Side-chain edits in a minibinder against a SAVED domain-containing protein from Actinomadura

The most distinctive residue of the site is a tryptophan, a broad aromatic side chain on a strand of the target. Beside it on the same strand lies an isoleucine. A helix rich in alanine and leucine borders this strand, and a loop carrying a phenylalanine and a proline completes the surface. The target is a SAVED domain-containing protein from Actinomadura, and the sequence shown may be one domain of it.

Target sequence: MSRAALAVDLQGREETFTGPVRAACRAAGIGSLLHIRRAADGRLPENTATFTAAVDQICRAWLDARLPEPARTGHHALFLSGPTAIALALGARLANVQPDRWTIYNYDGASSTYEPFPRSRQL

The binder is a minibinder of 74 residues, in which a small set of strands supports one long helix.

Starting design: MIELRRPGEDLYIVRRSDGEYEAFNARTGRRIRLIIERDDDGFIRSARLLNDDPDDPELAIFLAYFFLKFARRR

Computed backbone of the complex, before any changes:
Amino acid sequence: MSRAALAVDLQGREETFTGPVRAACRAAGIGSLLHIRRAADGRLPENTATFTAAVDQICRAWLDARLPEPARTGHHALFLSGPTAIALALGARLANVQPDRWTIYNYDGASSTYEPFPRSRQL
Amino acid sequence: MIELRRPGEDLYIVRRSDGEYEAFNARTGRRIRLIIERDDDGFIRSARLLNDDPDDPELAIFLAYFFLKFARRR
């Protein structure tokens, strides 16, 4: 049974984003990955209209994805590198349309890996 | 006021008023104030920052997590 992940790279750090994301997908048994990246170089312009359009496009791409049936109905992983406003807006939108189906991953600089957030251990 | 913090974590969010929240990273000292607008069914319609993006990836992931888990809570 293969799961699906959504990976959004809006900061143009492809070499530091893509490799670790794919490694985390392999470790977690995630076989379907929708990777969205900014086509233009540099940072996304920081205004409301641009952020709204980005979130809308990301959600449309995800919901229109032709995922295999097992991946479409399963639990999803989210990887995000981008502005904070987009991160929170995307989280809210995904929870609205697919509640309780998402785990967001956080990059751990010490290990250079993505880990589920929050970590499984609590202190 | 609502505070979501777990033992050993330096990330938390406080509800300042209806629709206004402040998230804080105690490890970096950075914070974000934000406004949440909800539709008639209580689902979040929009979320925007009231201050400049502090460029704190831990806060960004925390806020995404918060809204993934608590989108229907007030």
């Amino acid at each position: 049974m293969s799961r699906a992940a959504l990976a959004v790279d809006l900061q143009g750090r492809e070499e530091t984003f893509t490799g670790p994301v794919r490694a985390a997908c392999r470790a977690a048994g995630i076989g379907s990955l929708l990777h969205i990246r900014r086509a233009a170089d540099g940072r996304l312009p920081e205004n409301t209209a641009t952020f709204t359009a980005a979130v809308d496009q990301i959600c449309r791409a995800w919901l229109d994805a032709r995922l295999p049936e097992p991946a479409r109905t399963g639990h999803h992983a989210l990887f995000l590198s981008g502005p904070t406003a987009i991160a929170l807006a995307l989280g809210a939108r995904l929870a609205n349309v697919q509640p309780d189906r998402w785990t967001i991953y956080n990059y751990d600089g010490a290990s250079s890996t993505y880990e589920p957030f929050p970590r499984s251990r609590q202190l | 006021m609502i505070e979501l913090r777990r033992p050993g974590e330096d990330l938390y969010i406080v509800r300042r008023s209806d629709g206004e929240y402040e998230a804080f990273n105690a490890r970096t000292g950075r914070r974000i104030r934000l406004i949440i607008e909800r539709d008639d069914d209580g689902f979040i319609r929009s979320a925007r920052l009231l201050n400049d993006d502090p460029d704190d990836p831990e806060l960004a992931i925390f806020l995404a997590y918060f809204f993934l888990k608590f989108a229907r809570r007030r």

In the target, the tryptophan is Trp102, the isoleucine is Ile104, and the loop residues are Phe117 and Pro118. The bordering helix runs through Thr84, Leu88, Gly91, Ala92 and Asn96. The binder's helix lies across much of this surface, with Ile61, Phe62, Tyr65 and Leu68 among its contact residues, while its strands and loops reach the target's helix. Both the structures and the judgments of binding that follow come from computation, and no experiment has tested any of them. Each mutant is compared with the baseline, the best design so far, and its edits are kept only if it is predicted to bind better.

The first mutant is I44D+L63I. In the baseline, Ile44, in a loop of the binder, packs against the target's Ala92, and its backbone hydrogen-bonds to Asn96. Leu63, on the binder's helix, packs against Leu88. The I44D+L63I mutant, set against the baseline, is predicted to be a much weaker binder of the target, and the baseline stands. The model finds no reliable placement for it, so no new contacts can be read. A charged aspartate is probably a poor substitute for isoleucine beside Ala92, but the two edits are not separated.

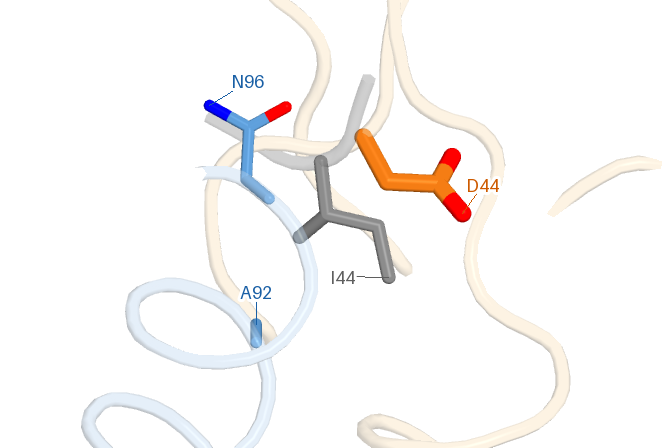
Close-up of I44D, with the old side chain in gray, the new one in orange and the target's Ala92 and Asn96 in blue. In every panel, a dashed line is a polar contact in that particular model; only those that persist from model to model count as bonds in the text.

The next mutant is E9T+Y65I. Glu9, in a binder loop, only grazes the target's Gln122, whereas Tyr65, on the helix, packs against Phe117 and Pro118. Modelled in complex with the target, the mutant is seemingly a far weaker binder, and neither edit is kept. Its pose is too uncertain to show what Ile65 touches. Isoleucine is nonpolar but has no aromatic ring to offer Phe117, which may matter here; the share due to E9T is unknown.

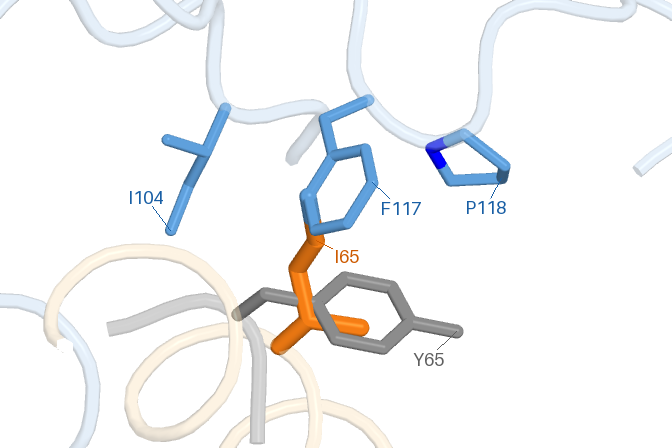
Close-up of Y65I beside the target's Ile104, Phe117 and Pro118.

A47M+A64D alters two small residues. Ala47, on a binder strand, packs against the target's Leu88, and Ala64, on the helix, packs against Ala87. Binding to the target is what is examined, and the predicted result is a large loss relative to the baseline, which is retained. No dependable complex is predicted. Aspartate brings charge to a nonpolar contact and methionine brings bulk, so either edit could plausibly do harm, and the pair does not show which does.

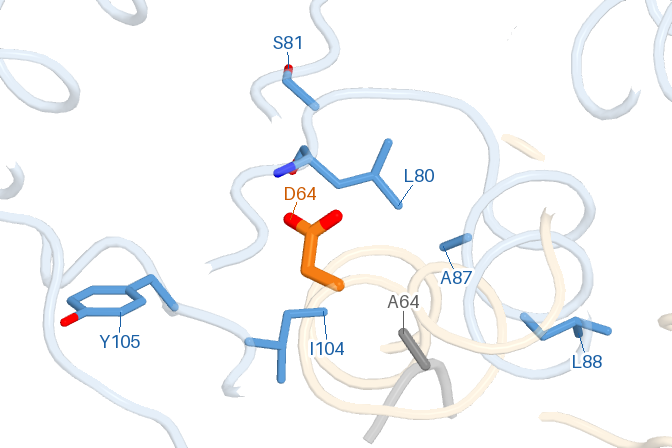
Close-up of A64D, laid onto the earlier design's pose, with the target's Ala87, Leu88 and Ile104 among the residues drawn.

L68F is a single edit on the binder's helix. Leu68 packs against the target's Gly91, Trp102 and Ile104, at the center of the site. The mutant is set against the baseline, and its binding to the target is predicted to be inferior, a plain loss though not among the largest. The baseline is unchanged. The model does not settle on a pose for Phe68. Since phenylalanine is also nonpolar, its greater size is the likelier difficulty.

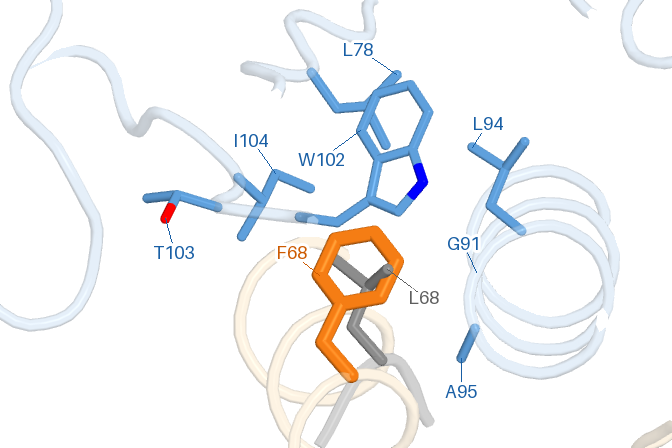
Close-up of L68F, with the target's Gly91, Trp102 and Ile104 among the residues drawn.

I44H+D55L returns to position 44, where Ile44 still packs against Ala92 and hydrogen-bonds to Asn96 through its backbone. Asp55, in another binder loop, has no lasting contact with the target. Set against the baseline, this mutant is predicted to be a much weaker binder of the target, and it is dropped. Again no trustworthy interface emerges. Histidine is more polar than isoleucine and may suit the contact with Ala92 less well, but D55L could contribute to the loss.

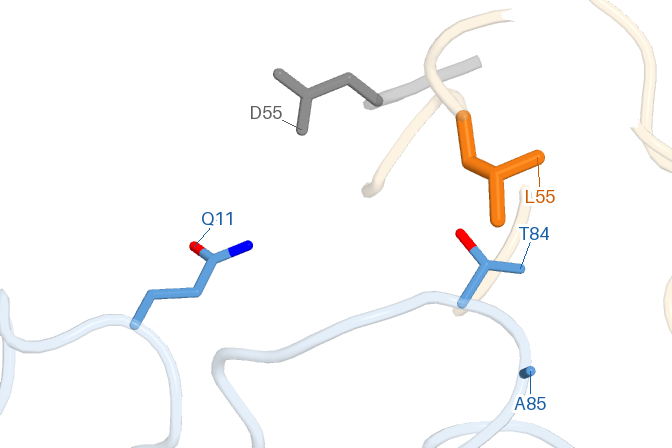
Close-up of D55L, laid onto the earlier design's pose, near the target's Gln11, Thr84 and Ala85.

I61V trims one nonpolar side chain on the helix. Ile61 packs against the target's Ile104, Asn106 and Phe117. The mutant, modelled in complex with the target, is seemingly no different as a binder, and Ile61 stays in the baseline. Val61 packs against the same three residues. Valine is slightly smaller but equally nonpolar, which probably explains why so little changes.

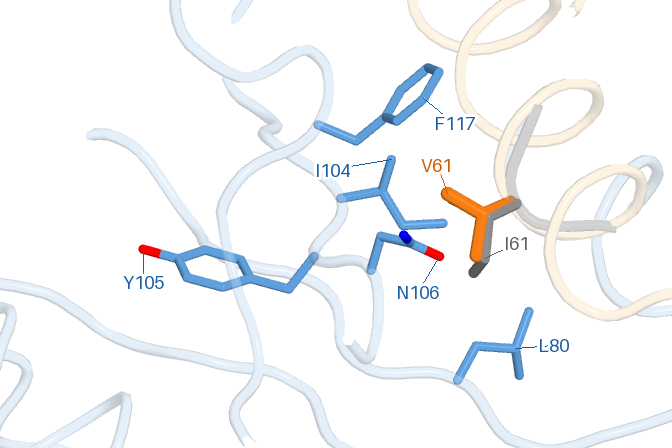
Close-up of I61V, with the target's Ile104, Asn106 and Phe117 among the residues drawn.

D53H changes a polar anchor in a binder loop. The side chain of Asp53 hydrogen-bonds to both the backbone and the side chain of the target's Thr84, and also packs against that residue. Binding to the target is what is examined for D53H, and the predicted result is a large loss relative to the baseline, so Asp53 remains. No reliable pose is found for His53. Histidine lacks aspartate's negative charge and carboxylate, and probably cannot replace its hydrogen bonds to Thr84.

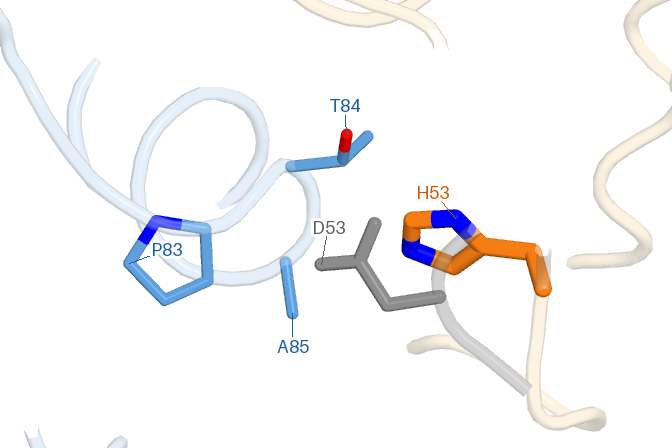
Close-up of D53H beside the target's Pro83, Thr84 and Ala85.

A47R+A71L places two larger side chains on the binder. Ala47 packs against Leu88 of the target, while Ala71, near the binder's C-terminus, lightly touches Ala95 and Asn96. The mutant is set against the baseline, and its binding is predicted to be far inferior. Both alanines are retained. The predicted complex is too uncertain to reveal new contacts. A long, charged arginine is likely a poor match for Leu88, though the effect of A71L cannot be separated from it.

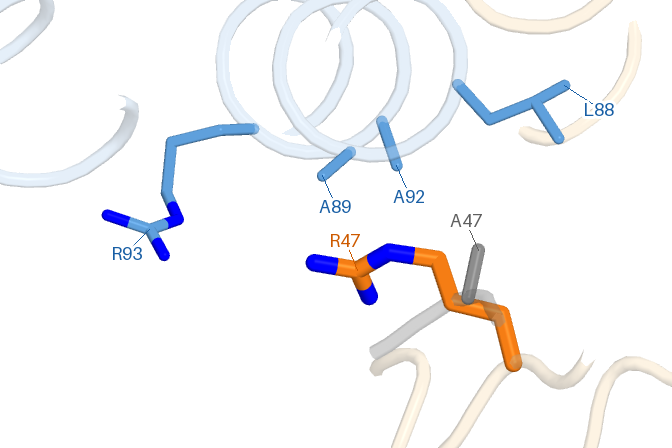
Close-up of A47R, with the target's Leu88 and Ala92 among the residues drawn.

L68K revisits the position facing Gly91, Trp102 and Ile104, where Leu68 makes only nonpolar contacts. Set against the baseline, the mutant is predicted to be a much weaker binder of the target, and leucine stays. The model offers no settled pose for Lys68. Placing a positive charge against this largely nonpolar surface is the probable cause, and here no second edit complicates the reading.

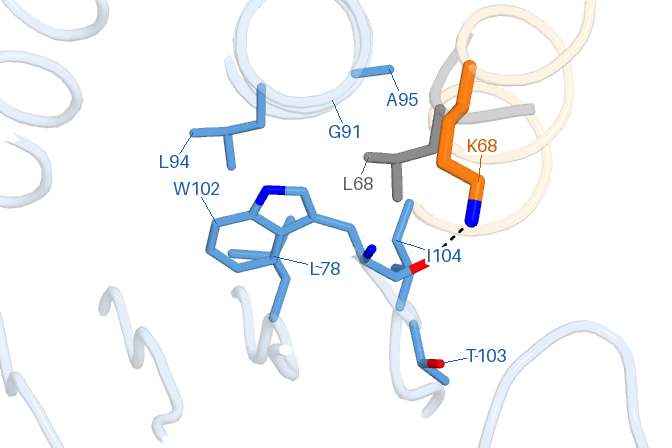
Close-up of L68K, with the target's Gly91, Trp102 and Ile104 among the residues drawn.

F43R replaces an aromatic residue in a binder loop with a charged one. Phe43 packs against the target's Asn96. Modelled in complex with the target, the mutant is seemingly a stronger binder, and F43R enters the baseline. Yet Arg43 makes no lasting contact with the target in this model. The contacts therefore do not explain the gain; they suggest only that the phenylalanine's packing on polar Asn96 is dispensable.

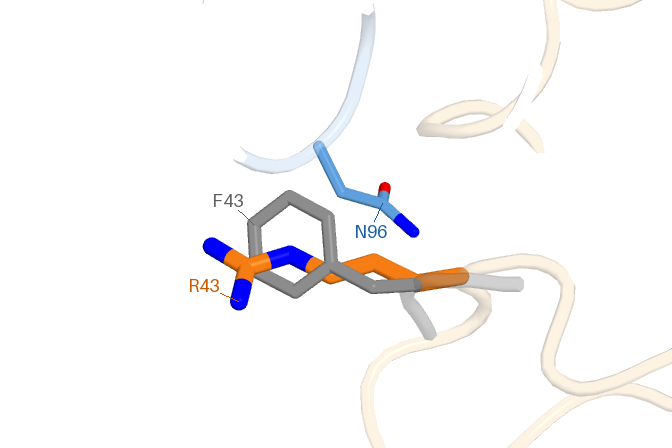
Close-up of F43R beside the target's Asn96.

Y65K is made in this new baseline, where Tyr65 packs against Phe117 and Pro118 of the target. Binding to the target is what is examined, and the predicted result is a large loss relative to the baseline, which keeps its tyrosine. No confident placement is available for Lys65. Lysine has no aromatic ring and adds a positive charge, both likely drawbacks beside Phe117 and Pro118.

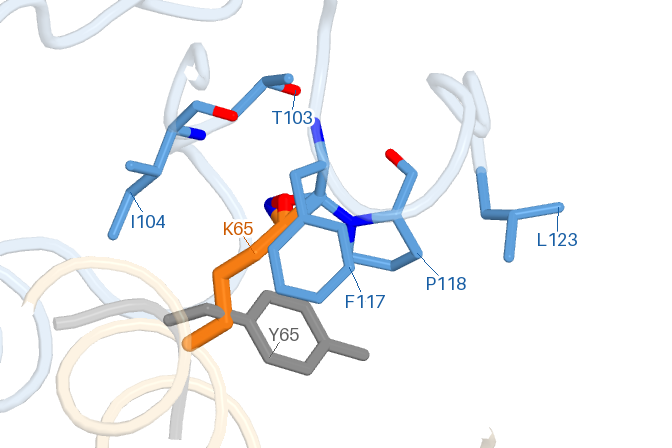
Close-up of Y65K, with the target's Ile104, Phe117 and Pro118 among the residues drawn.

G8N+E58D alters two residues that have no lasting contact with the target: Gly8, in a loop, and Glu58, on the helix. The mutant is set against the baseline, and its binding to the target is predicted to be superior. Both edits are carried forward. Asp58 now hydrogen-bonds to the target's Asn106, Asn8 lightly touches Phe117, and the neighboring Pro7 of the binder packs against Phe117. The new hydrogen bond is a plausible source of the gain, but the edits are not tested apart.

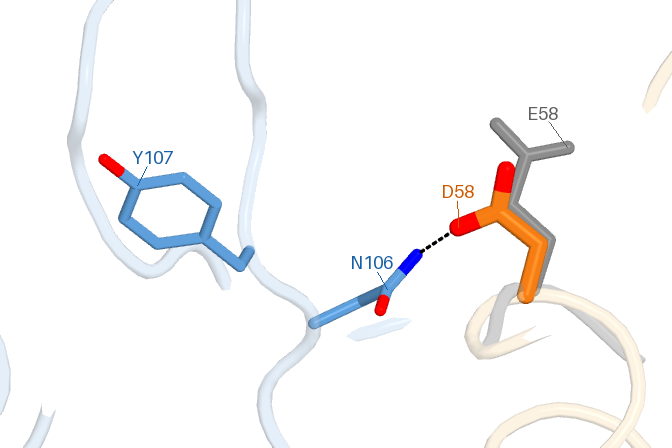
Close-up of E58D beside the target's Asn106 and Tyr107.

A60N+Y65K combines a new edit with one already seen. Ala60, on the helix, packs against the target's Thr84, and Tyr65 packs against Phe117 and Pro118. Set against the baseline, this mutant is predicted to be a much weaker binder of the target, and neither edit is kept. Its contacts cannot be read with confidence. Y65K alone gives a similarly large predicted loss in the earlier baseline, so it may account for this one, leaving the effect of A60N unknown.

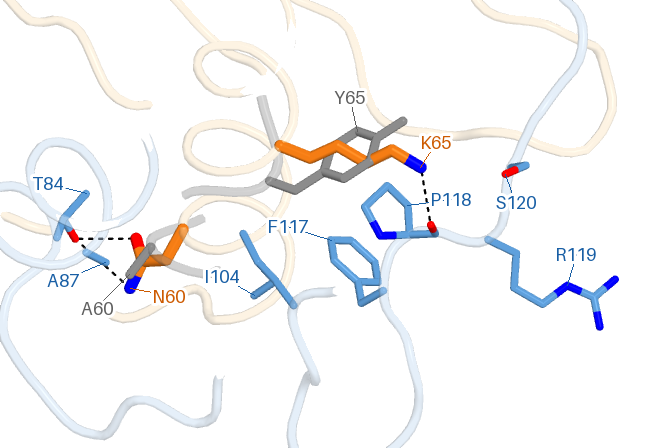
Close-up of A60N and Y65K, with the target's Thr84, Phe117 and Pro118 among the residues drawn.

F62Y+F67V changes two phenylalanines on the helix. Phe62 packs against the target's Phe117, and Phe67 packs against Leu88, Gly91 and Ala92. Modelled in complex with the target, the mutant is seemingly a stronger binder, and both edits join the baseline. Tyr62 and Val67 keep all of those contacts. Elsewhere in the binder, Leu34 and Ala47 now pack against Leu88 and the backbone of Ile44 hydrogen-bonds to Asn96, while Leu63 loses its packing on Leu88. The smaller valine may ease the fit around Leu88, but the pair shares the credit.

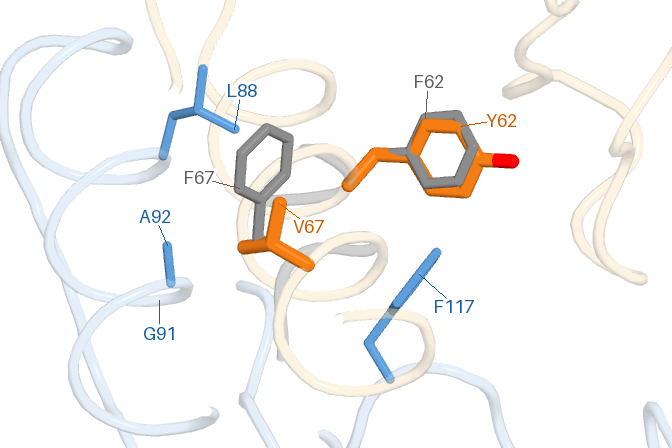
Close-up of F62Y and F67V beside the target's Leu88, Gly91, Ala92 and Phe117.

L63V+L68Q edits the helix again. Leu63 now only brushes Thr84 and Leu88, whereas Leu68 packs against Gly91, Ala95, Trp102 and Ile104. Binding to the target is what is examined, and the predicted result is a large loss relative to the baseline, which is left as it is. Val63 packs against Leu88, and Gln68 hydrogen-bonds to the backbone of Trp102. The binder's Arg72 also gains a salt bridge with Asp100. However, Gln68 no longer packs on Gly91 or Ile104, and Val67 loses Gly91. The added polar contacts apparently do not repay the lost nonpolar packing, though the edits are not separated.

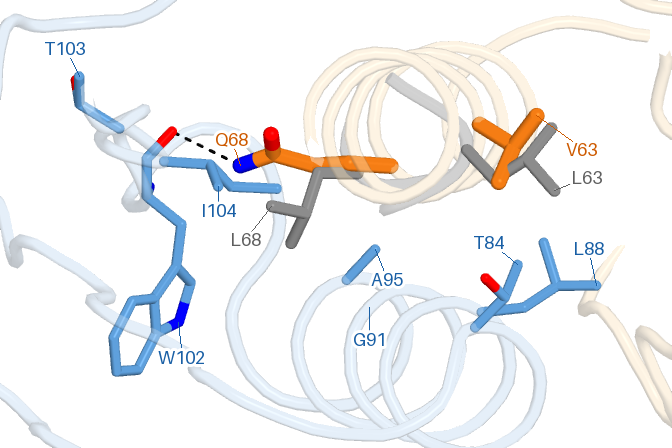
Close-up of L63V and L68Q, with the target's Leu88, Gly91, Trp102 and Ile104 among the residues drawn.

Y65H+L68Q pairs changes at two positions already examined. Tyr65 packs against Phe117 and Pro118, and Leu68 against Gly91, Ala95, Trp102 and Ile104. The mutant is set against the baseline, and its binding is predicted to be far inferior, so neither edit is adopted. His65 still packs on Phe117 and Pro118, Ala64 gains packing on Ile104, and Arg72 packs on Asp100 and forms a salt bridge with it. Gln68 again loses Gly91 and Ile104. That loss of nonpolar packing may weigh most, but Y65H cannot be cleared.

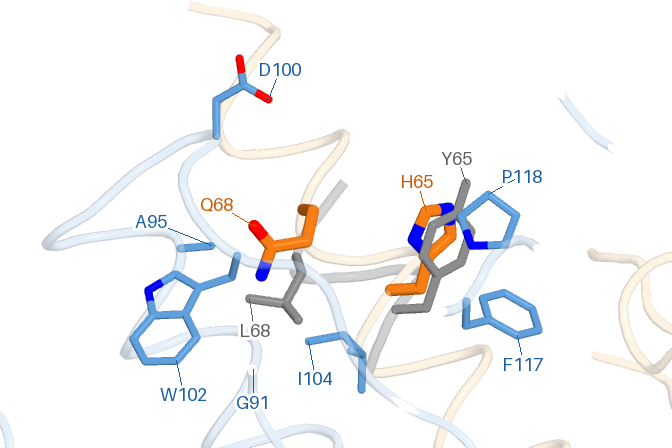
Close-up of Y65H and L68Q, with the target's Gly91, Trp102, Ile104, Phe117 and Pro118 among the residues drawn.

The overall best design is thus the baseline carrying F43R, G8N, E58D, F62Y and F67V. It is predicted to bind far better than the starting design, with a confidently modelled interface.

Final design: MIELRRPNEDLYIVRRSDGEYEAFNARTGRRIRLIIERDDDGRIRSARLLNDDPDDPDLAIYLAYFVLKFARRR

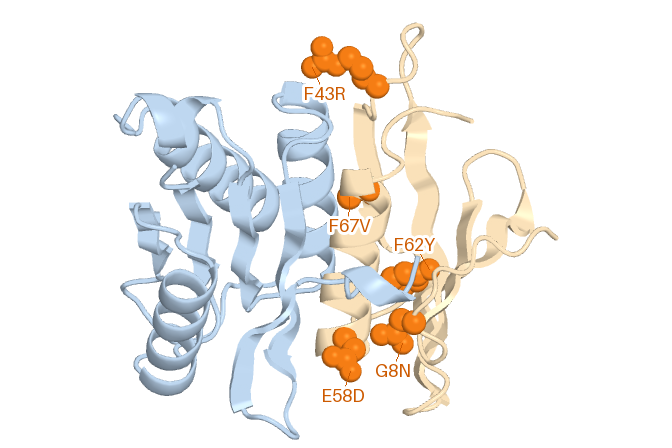
The whole final complex, with the target in pale blue, the binder in pale orange and the side chains that differ from the start as orange spheres.

Taken together, the predictions favor a binder whose helix presents a nonpolar face to Trp102, Ile104 and Phe117. Position 68 is the clearest case: leucine is preferred, phenylalanine and lysine each cost binding when tested alone, and glutamine appears only in mutants that lose. Position 65 favors tyrosine against Phe117 and Pro118; lysine fails alone, while isoleucine and histidine fail only in company. Position 61 accepts either isoleucine or valine. At position 62 an aromatic residue keeps contact with Phe117, and at position 67 a valine can cover Leu88, Gly91 and Ala92, although those two edits are known only as a pair.

Polar groups seem to help where they meet a suitable partner. Asp53 should be kept for Thr84, and Asp58 offers a hydrogen bond to Asn106, with its share of the gain shared with Asn8. Position 43 does not need an aromatic residue, and arginine is favored there for reasons the contacts leave open. The predictions also advise caution in placing polar or charged residues at position 44, or larger ones at position 47, since every such mutant loses, though always alongside a second edit. Above all, they warn against trading the nonpolar packing of Leu68 for charge or polarity, even when new hydrogen bonds or salt bridges appear in return.